A glycine in one of the target's loops, with no side chain to shield its backbone, lies against the nanobody's CDR1 and CDR2. The target is a nuclear transport factor 2 family protein from Gammaproteobacteria, possibly a single domain of it. All structures and effects on binding here are computed, judged from predicted interfaces rather than measured.

Target: MSDEAKIRKIMELYTIGTYEGDANKLHQSFHPKAVMNGYLMGELMIATPDPFIEEMCKAPIKNATTDYKGEITYIDIAGKVATVILKEIGFPGGLSFTNYFHLIDDGSGWKIISKAFNSTP

Starting nanobody: QVKLEESGGGLVQAGGSLRLSCAASGSLSTIYFMGWFRQAPGKEREFVADITIEEGRTYYADSVKGRFTIYRDNYKNTVYLQMNSLKPEDTAVYYCNAFDVRGWKYYWGQGTQVTVSS

Co-folded model of the target and the binder:
């Protein structure tokens, strides 16, 4: 399996895990030391994935809408690091996101090491 | 830091109406939307409706479209669910929720029972 295919599989764990509120899939997609930073409706968030994963499990998107989807619009691989841009739509309240991901293969496989995001509205 | 108090549940005959209220208190400036979920015995909690606090944009589950209306008061701290043409399948505990964009946080009320008899 190519590195691109492996990275796309990590992004699939992230999108399916987000939709289903599946903590196991979301934890498999993120590196244990990952950070998650961004702006949610203009509010700055400097954090890690764990609070996000906890809240997604409490209120899974699948129980609120079937409109959720994510689309990779950019992927670039440089050795054992990569950048992915993922556009998500269909969150509760009509939220959409642009997500800038960095991934790394630290010898244990590819994982998300950083997510920087901005919501729309 | 946000507290939600539901009211308006009760027993009603099929075809009847009820209005649920959810009063929010605490730090409300970053609440983006409020809404309702419901849970029948042995089932997962399911979405009913929500409304964005500033814009008043509404979203409904297909099962309640045309029968339920969500709206908020002028001060944006109370959300109502008008439930018309009630059916026995609407019987559930109805939970108010609120989404705080600060910290990506959901808050939940304690729930109010709605029972629709045939």
């Amino acid at each position: 399996m190519s590195d691109e295919a492996k990275i796309r599989k990590i992004m699939e764990l992230y999108t399916i895990g987000t939709y289903e509120g599946d903590a196991n899939k979301l934890h498999q997609s993120f590196h244990p030391k990952a950070v998650m930073n961004g702006y949610l409706m203009g509010e700055l968030m400097i954090a890690t994935p764990d609070p996000f994963i906890e809240e997604m499990c409490k209120a899974p998107i699948k129980n609120a809408t079937t409109d959720y989807k994510g689309e990779i619009t950019y992927i670039d691989i440089a050795g054992k690091v990569a950048t992915v841009i993922l556009k998500e739509i269909g969150f509760p309240g009509g939220l959409s996101f642009t997500n800038y991901f960095h991934l790394i293969d630290d010898g244990s496989g590819w994982k998300i090491i950083s997510k920087a995001f901005n919501s729309t509205p | 830091q946000v507290k939600l108090e539901e009211s308006g549940g009760g027993l009603v005959q099929a075809g009847g109406s009820l209005r649920l209220s959810c009063a929010a208190s605490g730090s409300l400036s970053t609440i983006y939307f409020m809404g309702w979920f419901r849970q029948a015995p042995g089932k997962e909690r399911e979405f009913v409706a929500d409304i964005t606090i500033e814009e008043g944009r509404t979203y409904y589950a297909d099962s309640v479209k045309g029968r339920f209306t969500i709206y908020r008061d002028n001060y944006k701290n109370t959300v109502y669910l008008q439930m018309n043409s009630l059916k026995p399948e609407d019987t559930a505990v109805y939970y108010c929720n609120a989404f705080d964009v600060r910290g990506w946080k959901y808050y939940w009320g304690q729930g109010t029972q709605v029972t629709v008899s045939s």

Numbering is sequential along each chain, and replacements are always in the nanobody. The glycine is target Gly93, and nearby, CDR3 sets Trp104 among the target's methionines and phenylalanines. Each step is compared with the reference, the best design so far.

We begin with Asp50Tyr + Tyr106Gln. Asp50 in CDR2 grazes target Pro92 and Gly93, while Tyr106 in CDR3 rests on target Ala59 and hydrogen-bonds through the backbone to Glu55. Think of the pair as a large predicted downgrade to binding, so the reference stays. No reliable pose emerges, and crowding at 50 or lost ring packing at 106 can only be guessed at.

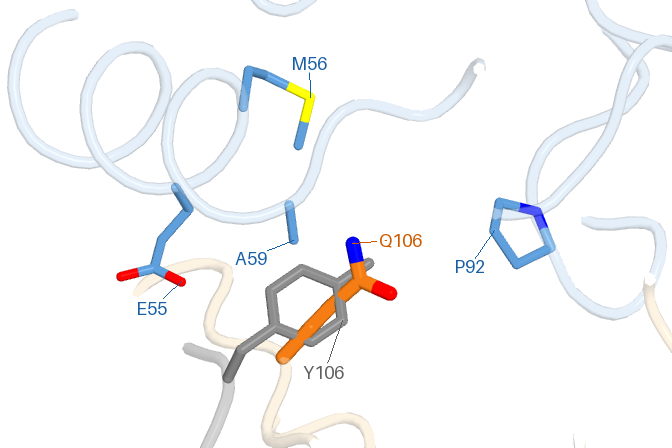
Tyr106Gln near target Glu55, Met56, Ala59 and Pro92, with the old side chain gray, the new one orange and target residues blue. Each close-up shows one of several predicted models, with close polar atoms joined by dashes; a bond that most other predictions lack is treated as absent in the text.

Next comes Phe33Tyr + Tyr106Val, changing that tyrosine again along with the CDR1 ring lying on target Pro92 and Gly93. The prediction flags a possible large affinity loss, and the pair is dropped. The pose is again uncertain. Both variants so far remove the ring at 106, which suggests it matters, though neither does so alone.

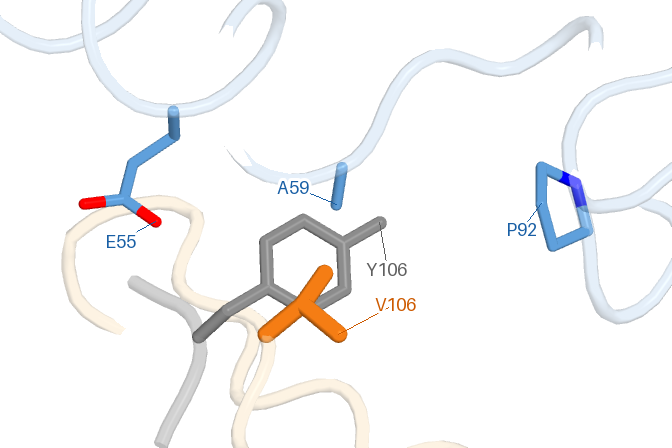
Tyr106Val beside target Glu55, Ala59 and Pro92.

Tyr59Asp + Arg102Lys replaces a CDR2 ring packed against target Gly93 and Gly94, and a CDR3 arginine with no stable partner. This variant is predicted to bind better and becomes the reference. Asp59 makes no lasting contact, and Lys102 only brushes target Glu43. Lysine suits an acidic neighbour, but so does arginine, and the contacts leave the gain unexplained.

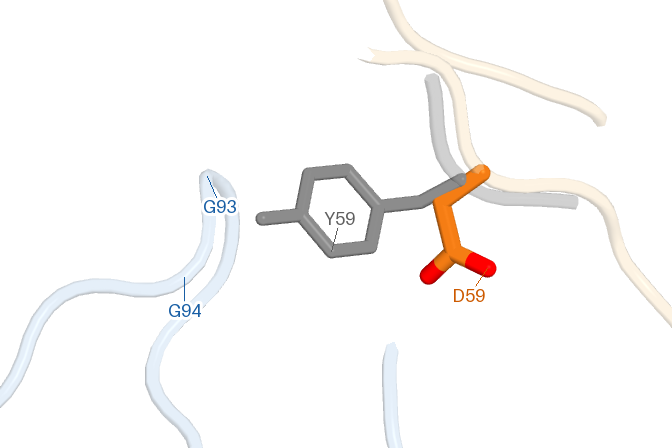
Tyr59Asp beside target Gly93 and Gly94.

In Phe33Leu + Thr52Gln, the old phenylalanine covers target Pro92 and Gly93, and the CDR2 threonine just reaches Gly93. Predicted binding is worse than that of the reference, which stands. Leu33 keeps the packing, and the longer Gln52 hydrogen-bonds to the glycine's backbone. However, Trp104 trades target Met36 for Glu55 and Met56, Phe99 leaves target Leu40, and Val101 leaves target Glu43. This resettling of CDR3 may outweigh the new bond.

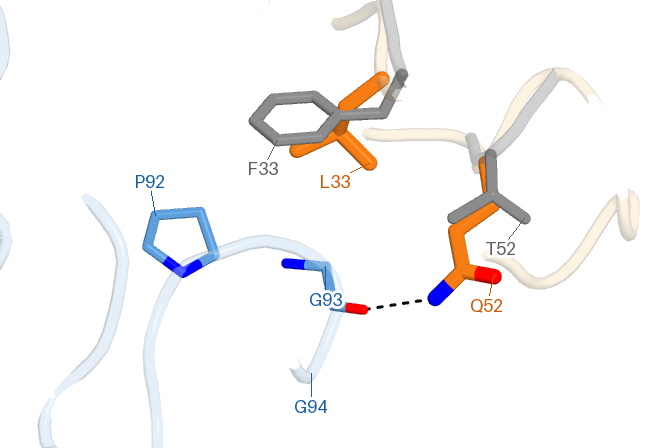
Phe33Leu + Thr52Gln against target Pro92, Gly93 and Gly94.

Phe33Leu + Arg57Lys pairs the same replacement over target Pro92 and Gly93 with one at a CDR2 arginine that skims Gly93. Computed binding strength seems far lower, and the reference is unchanged. Leu33 now holds only the proline, Lys57 finds no steady partner, and CDR3 shifts in a similar way. A looser hold on the glycine loop may be responsible.

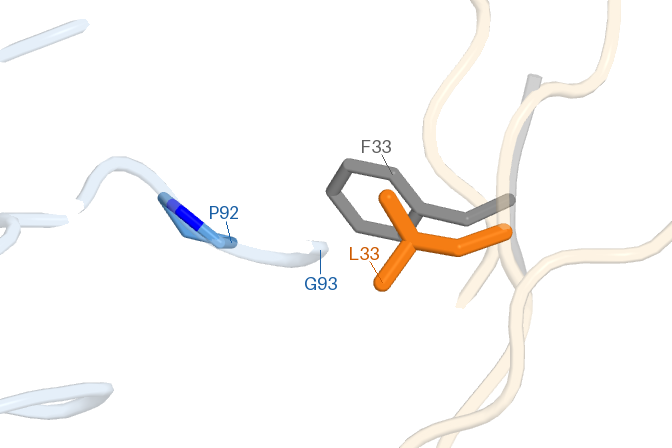
Phe33Leu over target Pro92 and Gly93.

Leu28Thr + Phe33Leu changes the ring on target Pro92 and Gly93 together with a CDR1 leucine that has no regular contact. Relative to the reference, it probably binds better in the model, and both replacements are kept. Leu33 covers proline and glycine, while Thr28 stays clear. Phe99 gains target Leu95, Tyr106 packs against target Glu55, and Lys102 takes over target Glu43 from Thr30 and Val101. CDR3 may be better seated, but Leu33's effect evidently depends on its company.

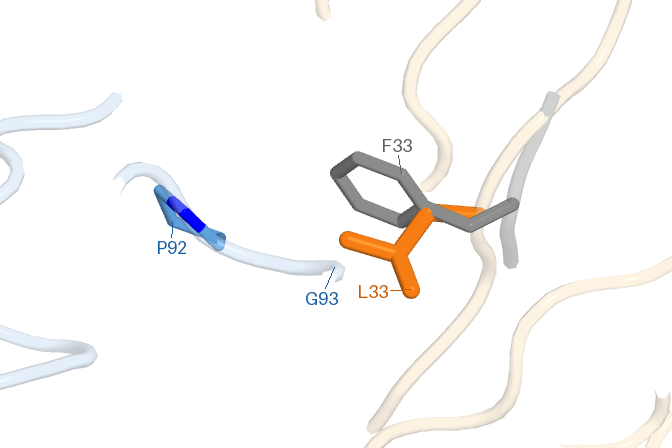
Phe33Leu next to target Pro92 and Gly93.

Val101Thr + Trp104Phe alters CDR3, where the valine touches target Leu40 and Met41, and the tryptophan touches Leu40, Met45, Phe52, Phe97 and Phe117. Think of this as a predicted downgrade, and it is set aside. Thr101 keeps the valine's partners, but Phe104 gives up target Phe97 and Phe117 for the helix residues Glu55 and Met56. The smaller ring plausibly underfills the pocket, though a hydroxyl at 101 could also cost something on this greasy surface.

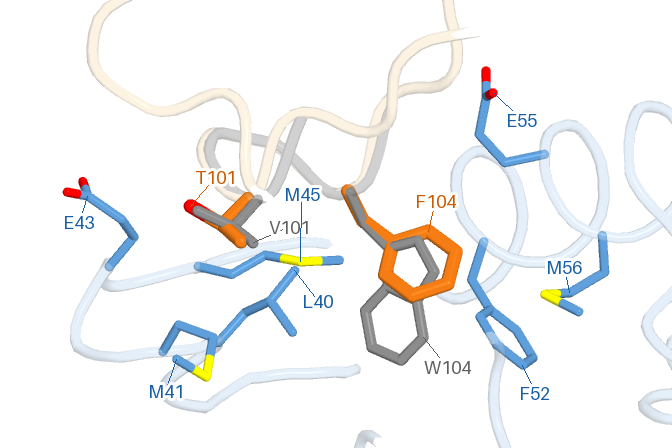
Val101Thr + Trp104Phe among target Leu40, Met41, Met45, Phe52, Glu55 and Met56.

Thr52Gln + Arg57Met returns to target Gly93, which Thr52 grazes and whose backbone Arg57 now hydrogen-bonds. The flag here is a possible computed affinity gain, and this becomes the reference. Gln52 takes over the backbone bond, while Met57 has no steady contact. Glutamine accompanied a predicted loss with Arg57 present, so perhaps the two compete for the glycine, although the background has also changed.

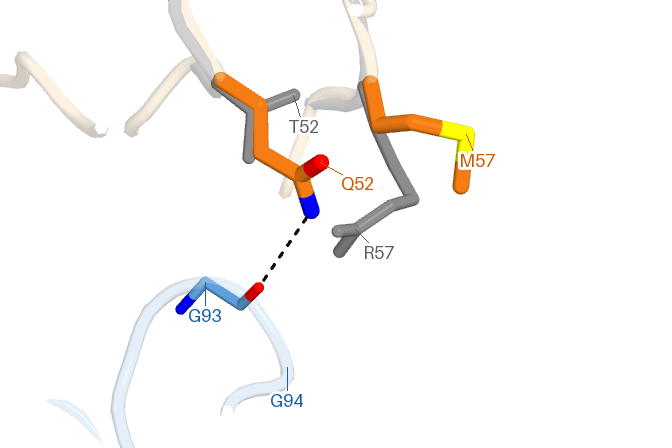
Thr52Gln + Arg57Met beside target Gly93 and Gly94.

The next step is Thr30Ile + Tyr32Glu in CDR1. Thr30 lightly touches target Glu43, while Tyr32 lies against Met41, Gly93 and Leu95 and bonds to the glycine's backbone. The variant is predicted to bind far worse and is discarded. It has no dependable pose, but a carboxylate would be a poor substitute for a ring between hydrophobic side chains.

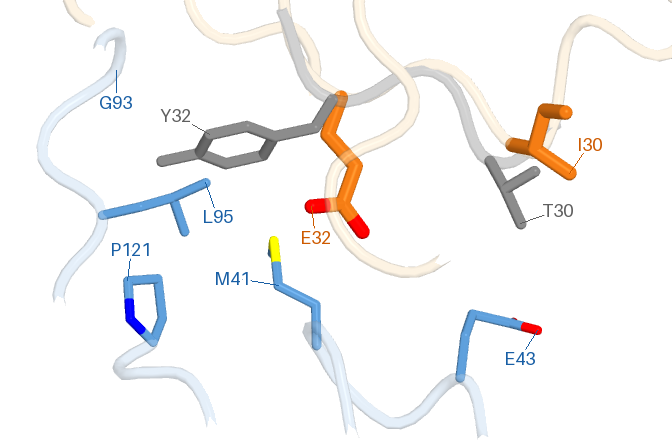
Thr30Ile + Tyr32Glu, laid onto the earlier design's pose, near target Met41, Glu43, Gly93 and Leu95.

Leu33Phe + Trp104Tyr replaces the leucine on target Pro92 and Gly93 and the tryptophan in the pocket, which now includes target Met36. Modelled binding is worse than that of the reference, which we keep. Phe33 has the same partners, but Tyr104 loses target Met36, Phe52, Phe97 and Phe117 and picks up Glu55, Met56 and Phe91. Like phenylalanine, tyrosine seems unable to fill the indole's place.

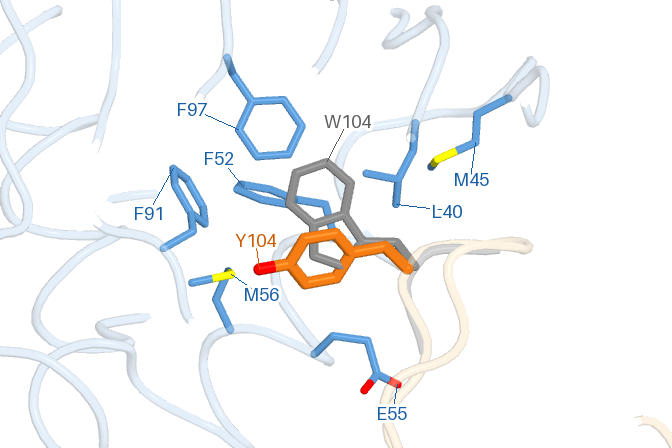
Trp104Tyr among target Leu40, Met45, Phe52, Glu55, Met56 and Phe91.

With Leu33Ala + Tyr106Trp, we shrink the side chain on target Pro92 and Gly93 and enlarge the one on Glu55 and Ala59, whose backbone bonds to target Glu55 and Lys58. Predicted binding strength seems far lower, so neither is retained. The pose shifts: Ala33 touches only the proline, and Trp106 lies on target Ala59, Ile61 and Ala64 without those bonds. Framework Phe47 loses target Asn63 and Ala64, and Gln52 loses its hydrogen bond. Either size change could have unseated the nanobody.

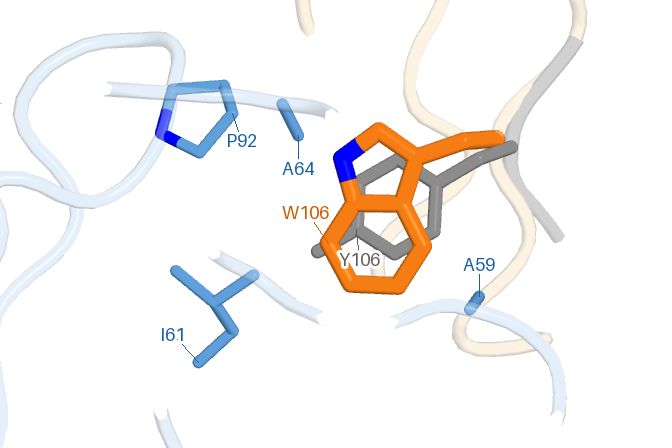
Tyr106Trp near target Ala59, Ile61, Ala64 and Pro92, with the old binder laid onto the new pose.

Leu33Phe + Gln52Thr reverts the leucine on target Pro92 and Gly93 and the glutamine bonded to Gly93. Relative to the reference, it probably binds worse in the model and is not adopted. Phe33 packs as before, but Thr52 merely grazes the glycine, and framework Phe37 loses target Ala64. With methionine at 57, neither CDR2 position supplies the backbone bond, a likely contributor.

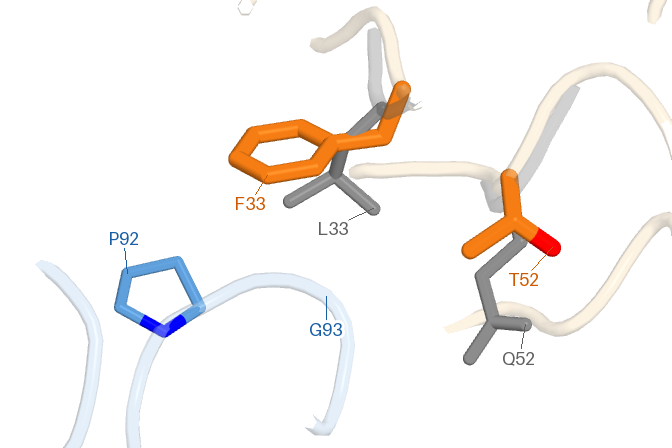
Leu33Phe + Gln52Thr against target Pro92 and Gly93.

Leu33Phe + Asp59Tyr again replaces the leucine on target Pro92 and Gly93, along with an aspartate that has no steady partner. Think of it as a large predicted downgrade, leaving the reference in place. Phe33 keeps its partners and Tyr59 regains target Gly93, but Lys102 loses target Glu43 and Tyr106 its bond to target Lys58. Two rings at the glycine loop may seat the nanobody less well, consistent with the earlier predicted gains when each was removed.

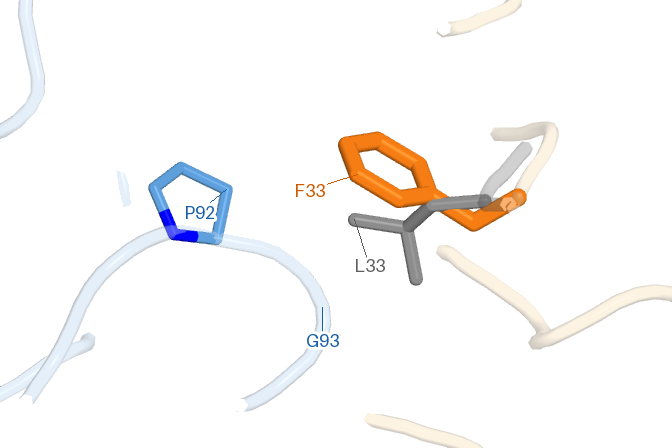
Leu33Phe at target Pro92 and Gly93.

Lys102Tyr + Tyr106Trp replaces the lysine against target Glu43 and the tyrosine along Glu55, Lys58 and Ala59. The prediction flags a possible large affinity loss, and the reference holds. No trustworthy pose results. Trp106 recurs from the shifted complex, so its bulk is suspect, but losing a positive charge beside the glutamate could matter too.

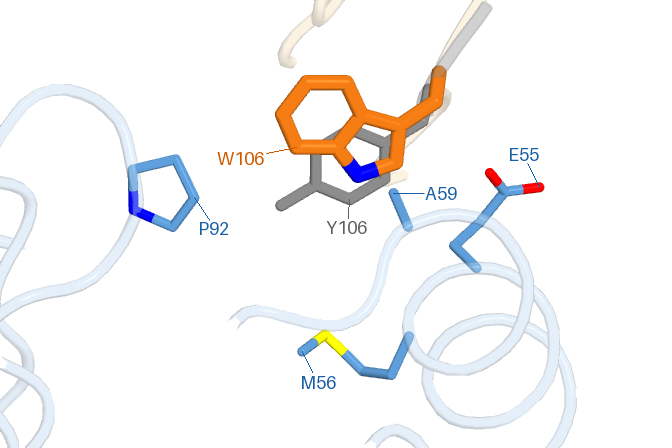
Tyr106Trp near target Glu55, Met56, Ala59 and Pro92.

Val101Thr + Trp104Phe now appears on the current reference, with the valine on target Leu40 and Met41 and the tryptophan in its pocket. The variant is predicted to bind worse and is left behind. Thr101 holds its contacts, while Phe104 exchanges target Met36, Phe97 and Phe117 for Glu55 and Met56. The repeated pattern supports the idea of an underfilled pocket.

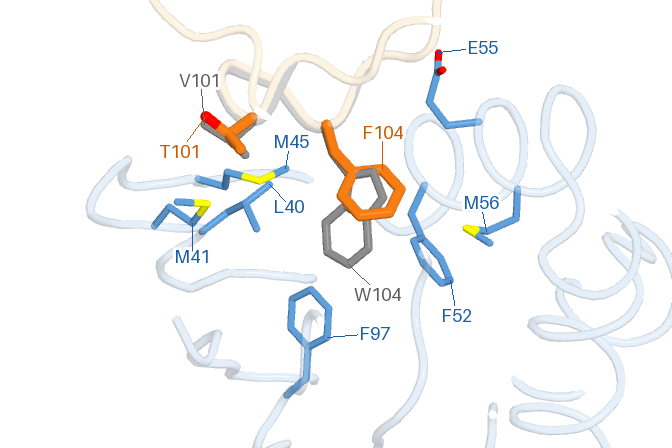
Val101Thr + Trp104Phe with target Leu40, Met41, Met45, Phe52, Met56 and Phe97.

Tyr32Phe + Trp104Arg changes the tyrosine bonded to target Gly93 and the tryptophan among the target's hydrophobic side chains. Computed binding is far worse than that of the reference, which remains. The pose is unresolved. A charge in that pocket is probably costly, though the missing hydroxyl at 32 may contribute.

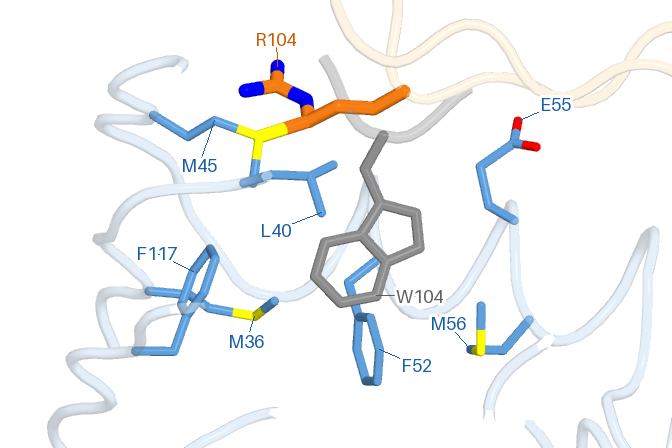
Trp104Arg among target Met36, Leu40, Met45, Phe52, Glu55 and Phe117.

The best design overall carries Leu28Thr + Phe33Leu + Thr52Gln + Arg57Met + Tyr59Asp + Arg102Lys. Its interface is confidently modelled, and it is predicted to bind far better than the start.

Final nanobody: QVKLEESGGGLVQAGGSLRLSCAASGSTSTIYLMGWFRQAPGKEREFVADIQIEEGMTDYADSVKGRFTIYRDNYKNTVYLQMNSLKPEDTAVYYCNAFDVKGWKYYWGQGTQVTVSS

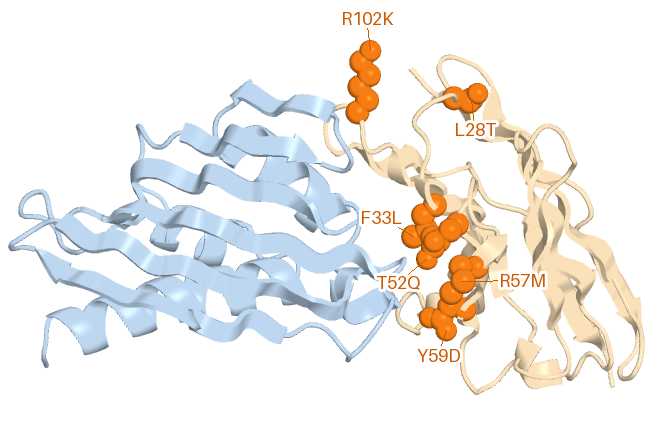
The whole final complex, target pale blue and nanobody pale orange, with side chains that differ from the start as orange spheres.

The predictions favor a large hydrophobic anchor, Trp104, in the target pocket of Met36, Leu40, Met45, Phe52, Phe97 and Phe117, with the nanobody's Phe99 and Val101 covering neighbouring nonpolar surface. At the target's Pro92 and Gly93, they favor Tyr32, a medium-sized Leu33, and a Gln52 long enough to bond to the backbone, paired with Met57. The nanobody's Lys102 meets target Glu43 and its Lys105 forms a salt bridge with target Glu55. Tyr106 and framework Trp108 lie by target Lys58 and Ala59, and framework Phe37 and Phe47 by target Asn63 and Ala64.

They disfavor a smaller ring or a charge at 104, an acid at 32, restored rings at 33 and 59 together, and every substitute tried for Tyr106. Since replacements always came in pairs, each preference for a single position remains an inference.